# Designing a Nanobody Against Polynucleotide Kinase

The target is a bacterial polynucleotide kinase, or possibly one domain of it, and the binder is a 119-residue nanobody.

Target sequence: MDGWIGVDLDGTLAHLGGYKGMDFIGSPITVMVNRVKRWLELGIRVKILTARVADDPDGHNKKVIEAYLKQHVGQVLEITCQKDMNMFELWDDRCVQVVKNTGLRVGEERRIHTREAAAR

Starting nanobody: QVQLAETGGGLVQPGGARTLSCAASESDFRMYKFGWYRQAPGKPRELVAEILVNGKTKYGDSLKGRFTISRDNAANTVNLQMNNLAPEDTALYYCNAETLLGGEDLDYWGQGTQVTVSS

Modelled complex:
């Protein structure tokens, strides 16, 4: 099983303004599109990880996204609403990164050390 | 920081075979592109073989199917099988690793291993 990088659609790969229905996807965010293209050049598997396909029984939302990817990335990518054990990274504007095995947000470790040093 | 260690070099007779191995000190090994390059004295470094994250391979034009690159993601190794060696294959062979995890272009080189094909 090859590893993959997950990329959120709305707010990460595409501009997110306000809700305009499932047939609308905002303009591509150039920096992120170029990053995806670079991953694909290295042979890295990229999936679009999006809630848009969580309730999509006729596949309509998936087809809208596939057309968008073909237009702006130059190829169709896998689209999912689920993680698996082979996801190496997630790129998402709505995530809070935690430090592995600690339960702390990135940065919280410094605040704890600073308080302990001040308390002596 | 990825550390790459090449092994398997040495003296070999013309027509002989040799396998080079590159061990990588990296837990995300399967997300790297790897390559073998070589450099003979007074010549520019040239691509021998590369293997992408997805296993696709590319070879230098002058090698004509004599060399095979492979990767073992469980062992964190990249191998170069060299067959039918000739004096023009004498060179210092380098392992190279490249990734874009975390959005940064990262590029690492080993110290190289010498292959010498004697008459």
């Amino acid at each position: 099983m090859d590893g993959w990088i997950g990329v959120d659609l709305d707010g990460t790969l595409a501009h997110l303004g306000g809700y305009k229905g499932m047939d609308f996807i905002g303009s591509p965010i150039t920096v992120m599109v170029n990053r995806v293209k670079r991953w694909l050049e290295l042979g890295i598997r990229v999936k679009i990880l999006t809630a848009r396909v969580a309730d999509d029984p006729d596949g309509h939302n998936k087809k809208v996204i596939e057309a968008y990817l073909k237009q702006h990335v130059g190829q169709v990518l896998e689209i999912t609403c689920q993680k698996d054990m082979n996801m190496f990274e997630l790129w998402d504007d709505r995530c809070v990164q935690v430090v592995k095995n600690t339960g702390l947000r990135v940065g919280e470790e410094r605040r704890i050390h600073t308080r302990e040093a001040a308390a002596r | 920081q990825v550390q790459l260690a090449e092994t398997g070099g040495g003296l070999v007779q013309p027509g002989g075979a040799r396998t080079l191995s590159c061990a990588a000190s990296e837990s995300d090994f399967r997300m790297y592109k790897f390559g073998w390059y070589r450099q003979a004295p007074g010549k520019p470094r040239e691509l021998v073989a590369e293997i992408l994250v997805n296993g696709k391979t590319k070879y230098g034009d002058s090698l004509k199917g004599r060399f095979t690159i492979s990767r073992d993601n469980a062992a964190n190794t990249v191998n170069l099988q060299m067959n039918n060696l000739a004096p023009e294959d004498t060179a210092l062979y380098y392992c190279n690793a490249e990734t874009l995890l975390g959005g940064e272009d990262l590029d690492y080189w080993g110290q190289g291993t010498q292959v010498t094909v004697s008459s």

The target site spans helical residues Arg35, Arg38, Trp39, Glu41 and Leu42, strand residues Ile5, Glu89 and Trp91, and loops that include Met1, Gly3, Gly43, Ile44 and Phe88. Both chains are numbered sequentially, without an antibody numbering scheme, and all mutations are in the nanobody. Every structure and binding outcome here is computed, and none has been measured.

## Design 1: M31T and L52A

The predicted verdict on M31T with L52A is sharply weaker binding. In the starting design, Met31 of CDR1 packs against target Gly3, Ile44 and Phe88, while Leu52 of CDR2 rests on Leu42 and Gly43. The variant has no reliable pose. Shortening both side chains may remove too much nonpolar surface, but their effects cannot be separated. The starting sequence remains the working design.

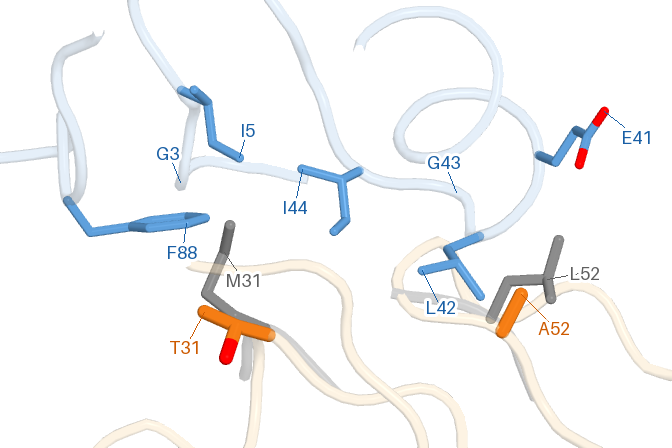
M31T and L52A near target Gly3, Leu42, Gly43, Ile44 and Phe88, with old side chains gray, new ones orange and target residues blue. In every panel, a dashed line is a polar contact in that particular model; only those that persist from model to model count as bonds in the text.

## Design 2: L52K

In the presence of L52K, predicted binding is enhanced. Lysine keeps leucine's contacts with target Leu42 and Gly43, adds packing against Glu41 and hydrogen-bonds to its backbone. A long hydrocarbon stem with a polar tip seems to suit this helix end. L52K enters the working design.

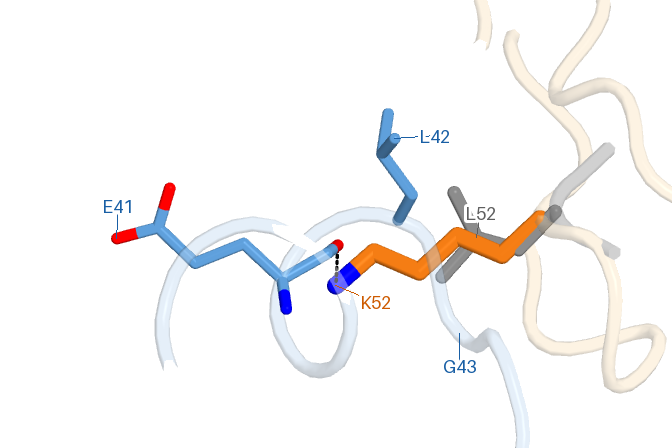
L52K beside target Glu41, Leu42 and Gly43.

## Design 3: L100E

L100E is expected to weaken binding severely. Leu100 of CDR3 lies against target Arg38 and Trp39, with a backbone hydrogen bond to the latter. Glutamate might seem a natural partner for arginine, yet no dependable pose emerges. The cost of burying a charge beside tryptophan is one possible reason. Leucine stays.

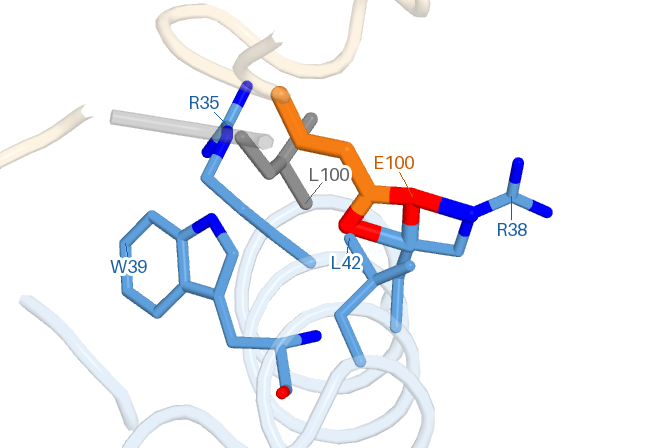
L100E near target Arg35, Arg38, Trp39 and Leu42.

## Design 4: L100N

The computed effect of L100N on binding is favorable. Asparagine preserves leucine's packing and backbone bond, and its neutral amide adds a hydrogen bond to target Trp39. Nanobody Glu98 also regains a salt bridge with Arg38 seen in the starting design. The position evidently accepts polarity, and Asn100 is carried forward.

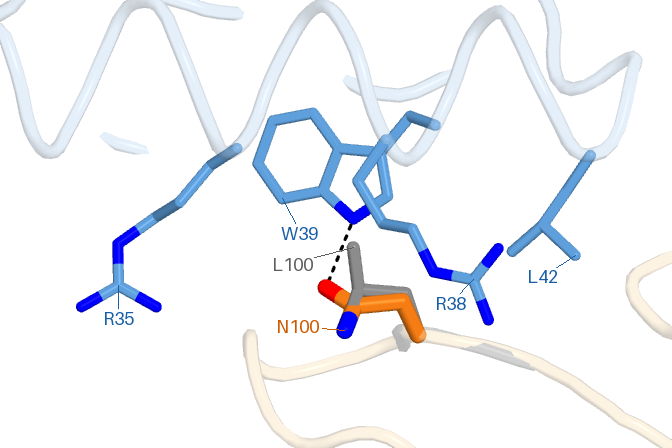
L100N near target Arg35, Arg38, Trp39 and Leu42.

## Design 5: D28Q and T99I

For D28Q with T99I, the prediction is weaker binding. Asp28 of CDR1 packs against target Phe88, whereas glutamine finds no stable contact. In CDR3, Thr99 only grazes Leu42 and Ile44, and isoleucine grazes just Leu42. Nanobody Arg30 loses its hold on Met1, Asn86 and Phe88, and Lys33 approaches the like-charged Arg38. CDR1 appears unsettled, though either mutation could be responsible. Neither is kept.

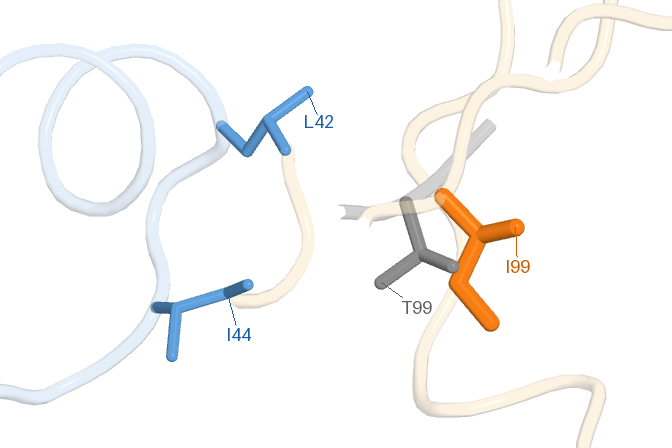
T99I near target Leu42 and Ile44.

## Design 6: D28E and T99F

With D28E and T99F present, modelled binding is greatly diminished. Glutamate lengthens the side chain facing target Phe88, and phenylalanine adds bulk at the margin of the interface. Without a trustworthy pose, the contacts cannot explain the loss. The working design is unchanged.

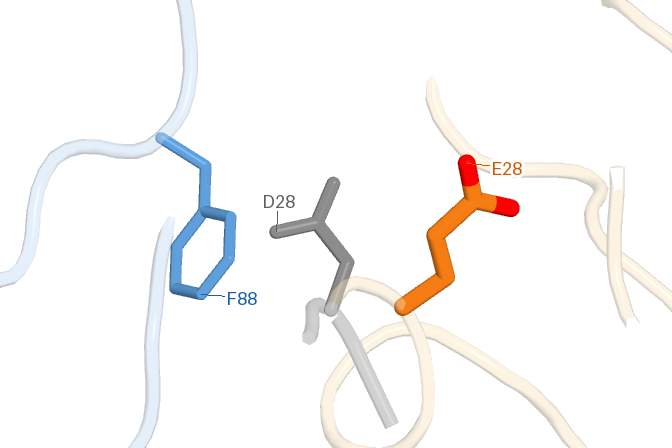
D28E beside target Phe88, with the variant laid onto the earlier design's pose.

## Design 7: G102L

G102L is expected to leave binding about the same. Gly102 of CDR3 hydrogen-bonds to target Glu89 through its backbone, and leucine retains that bond while packing against Glu89. Losses elsewhere may offset this gain: nanobody Arg30 releases Asn86 and Phe88, and Asn100 leaves Arg38. Glycine stays.

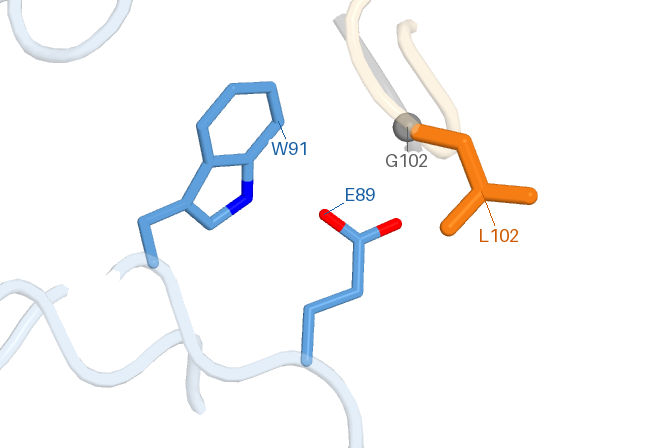
G102L near target Glu89 and Trp91.

## Design 8: N100Q

The predicted effect of N100Q is detrimental. Glutamine keeps the backbone bond to target Trp39 and the contact with Arg38, but loses asparagine's packing and additional hydrogen bond with Trp39. Nanobody Leu101 also slips off Ile5. One extra methylene probably misplaces the amide, and Asn100 is retained.

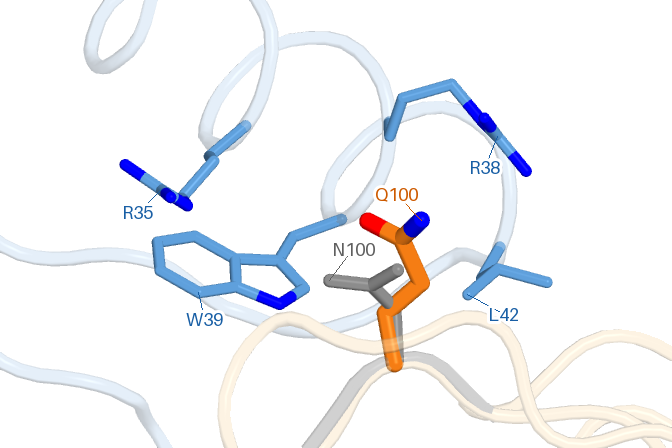
N100Q near target Arg35, Arg38, Trp39 and Leu42.

## Design 9: L101M

The computed verdict on L101M is little change. Leu101 of CDR3 touches target Ile5, Phe88 and Glu89, while methionine touches only Phe88. This suggests that the other two contacts contribute modestly. The mutation is not adopted.

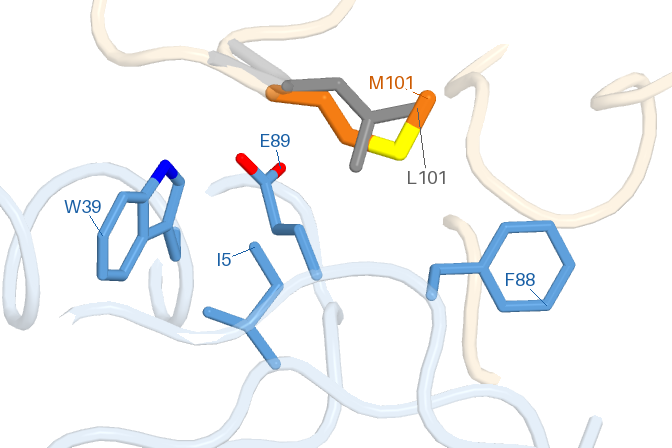
L101M near target Ile5, Trp39, Phe88 and Glu89.

## Design 10: D28Y and G103S

In the presence of D28Y and G103S, predicted binding falls steeply. Tyrosine packs against target Phe88, as aspartate does. In CDR3, serine trades the backbone hydrogen bond between Gly103 and target Arg35 for packing against Arg35 and Trp91, and nanobody Leu101 loses Ile5. Glycine's flexibility may matter here, but these changes do not clearly account for so large a drop. Both mutations are discarded.

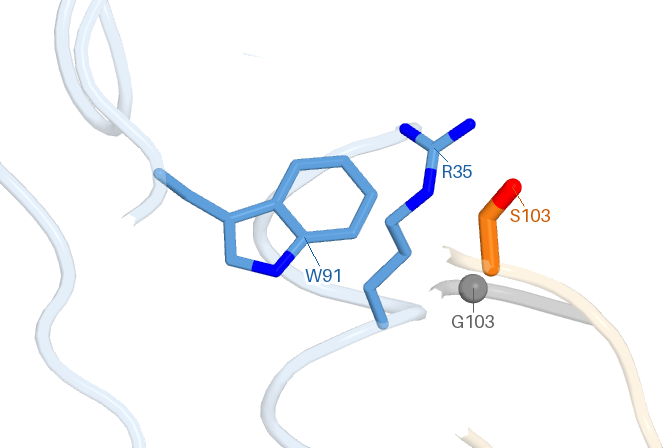
G103S near target Arg35 and Trp91.

## Design 11: N100Y and D107N

N100Y with D107N is expected to strengthen binding. Tyrosine gives up asparagine's additional hydrogen bond to target Trp39 but keeps the backbone bond, packs across Arg35, Arg38 and Trp39, and hydrogen-bonds to Arg35. Aromatic rings pair well with arginine and tryptophan, which may outweigh the contacts lost between nanobody Arg30 and Phe88 and between Leu101 and Ile5.

Position 107 of CDR3 has no persistent target contact with either side chain, but removing its charge could still matter, so the credit cannot be divided. Both mutations join the working design.

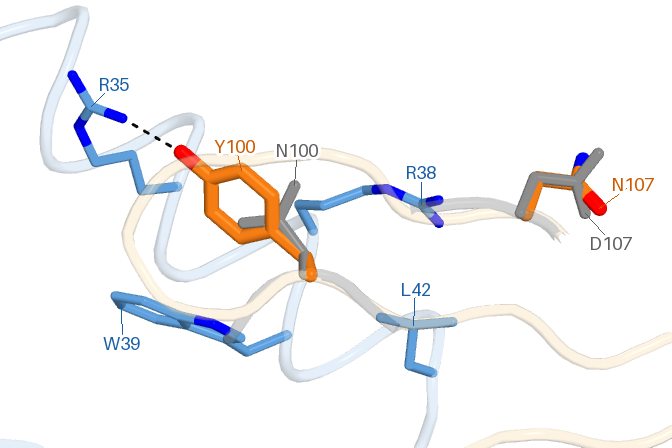
N100Y and D107N, shown with target Arg35, Arg38, Trp39 and Leu42.

## Design 12: K52M and Y100L

The modelled effect of K52M with Y100L is strongly detrimental. Methionine keeps target Leu42 but loses lysine's Gly43 contact and its bond to the Glu41 backbone. Leucine retains Arg38 and Trp39 and gains Leu42, but no longer reaches Arg35. Nanobody Met31 also loses Ile44. Both new side chains lack hydrogen-bond donors, which plausibly contributes. Lys52 and Tyr100 stay.

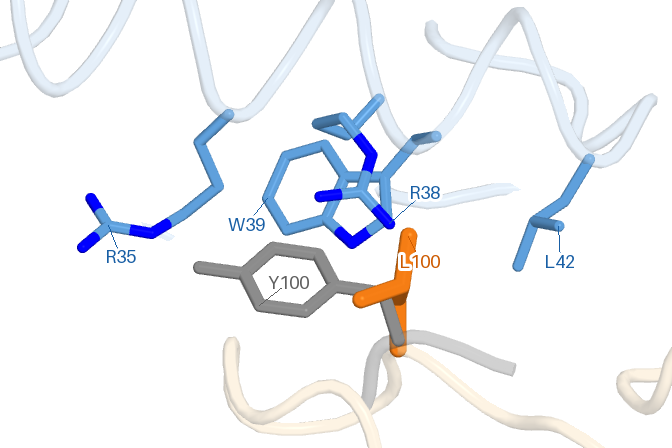
Y100L near target Arg35, Arg38, Trp39 and Leu42.

## Design 13: G103M

For G103M, the prediction is reduced binding. Gly103 now only brushes target Arg35 and Trp91, whereas methionine packs against Trp91. The added contact does not explain the decline, so the cost may lie in restricting the loop's backbone. Glycine is retained.

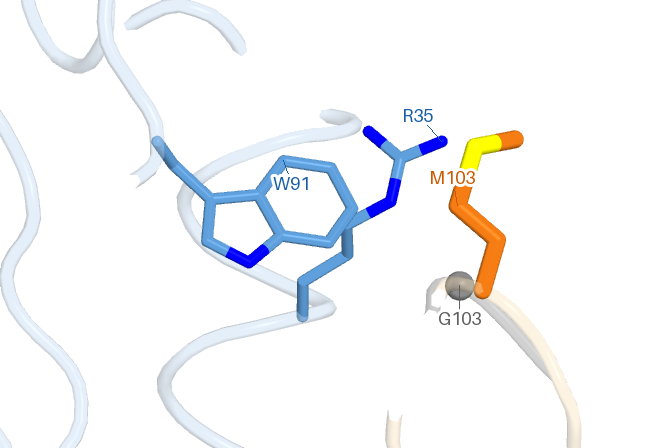
G103M near target Arg35 and Trp91.

## Design 14: V53W

With V53W present, computed binding is much diminished. Val53 of CDR2 packs against target Leu42, Gly43 and Ile44 and forms a backbone-to-backbone hydrogen bond with Leu42. Tryptophan reaches Met1 and Arg45 and bonds to the Gly43 backbone, but the Leu42 bond disappears, as does the backbone pairing of nanobody Asn54 with Gly43. The bulky ring probably pries the two backbones apart. Valine stays.

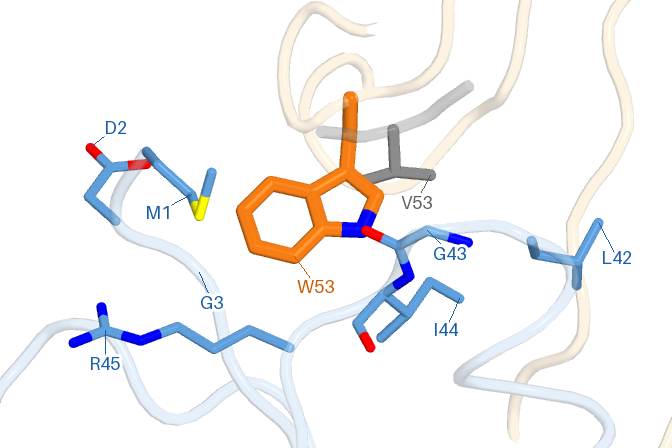
V53W near target Met1, Leu42, Gly43, Ile44 and Arg45.

## Design 15: G102Y

G102Y is predicted to leave binding essentially unchanged. Tyrosine keeps glycine's backbone bond to target Glu89 and adds no contact, while nanobody Leu101 loses its packing there. As with leucine, the side chain seems to matter little. The mutation is set aside.

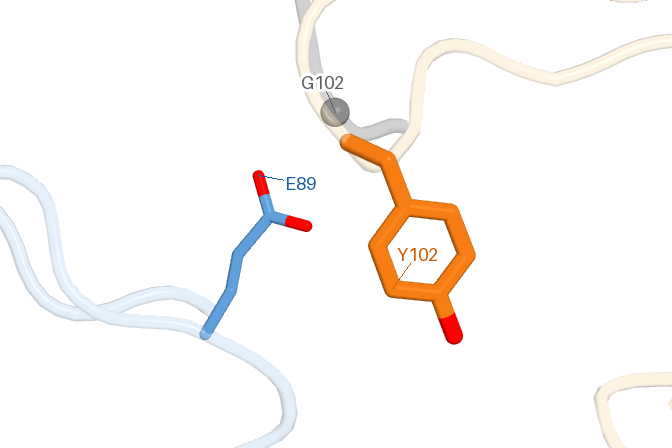
G102Y beside target Glu89.

## Design 16: Y100F and L101R

The predicted effect of Y100F with L101R is neutral. Phenylalanine preserves tyrosine's packing and backbone bond but loses the hydrogen bond to target Arg35. Arginine keeps leucine's contacts with Phe88 and Glu89 and adds a salt bridge to Glu89. These changes may cancel, or each may be minor. Neither is adopted.

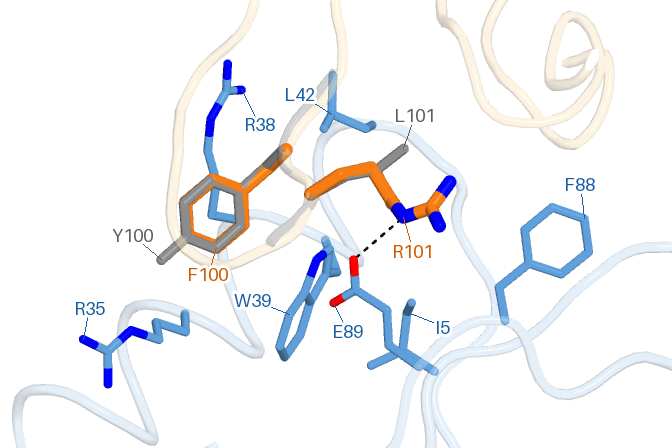
Y100F and L101R near target Arg35, Arg38, Trp39, Phe88 and Glu89.

## What the target wants from a binder

The best overall is design 11, which differs from the start by L52K, L100Y and D107N. It is predicted to bind far better than the starting nanobody, with a confidently modelled interface.

Final nanobody: QVQLAETGGGLVQPGGARTLSCAASESDFRMYKFGWYRQAPGKPRELVAEIKVNGKTKYGDSLKGRFTISRDNAANTVNLQMNNLAPEDTALYYCNAETYLGGEDLNYWGQGTQVTVSS

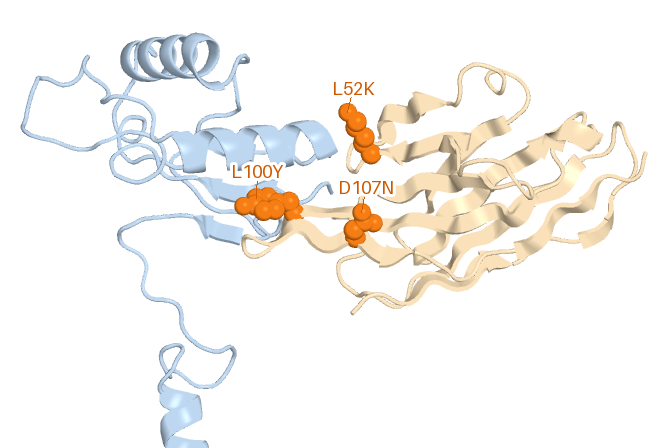
The final complex, with the target pale blue, the nanobody pale orange and side chains that differ from the start as orange spheres.

The predictions favor a close fit of CDR2 against the target's helix end. Position 52 suits lysine, which covers Leu42 and Gly43 while bonding to the Glu41 backbone. A compact valine at 53 lets it and Asn54 pair with the target backbone.

In CDR3, the favored design places an aromatic ring at 100 across target Arg35, Arg38 and Trp39, while nanobody Glu98 and Asp105 form salt bridges with Arg38. Positions 101 and 102 are more tolerant, with every variant tried at 102 keeping its backbone bond to Glu89. In CDR1, Asp28 and Met31 cover target Phe88, and Arg30 bonds to the Met1 backbone.

The predictions argue against tryptophan at 53, glutamate or glutamine at 100, and replacing Gly103. Mutations at 28, 31 and 99 also fare poorly, although they appear only in pairs. Extra contacts alone are a poor guide, especially when they displace backbone hydrogen bonds.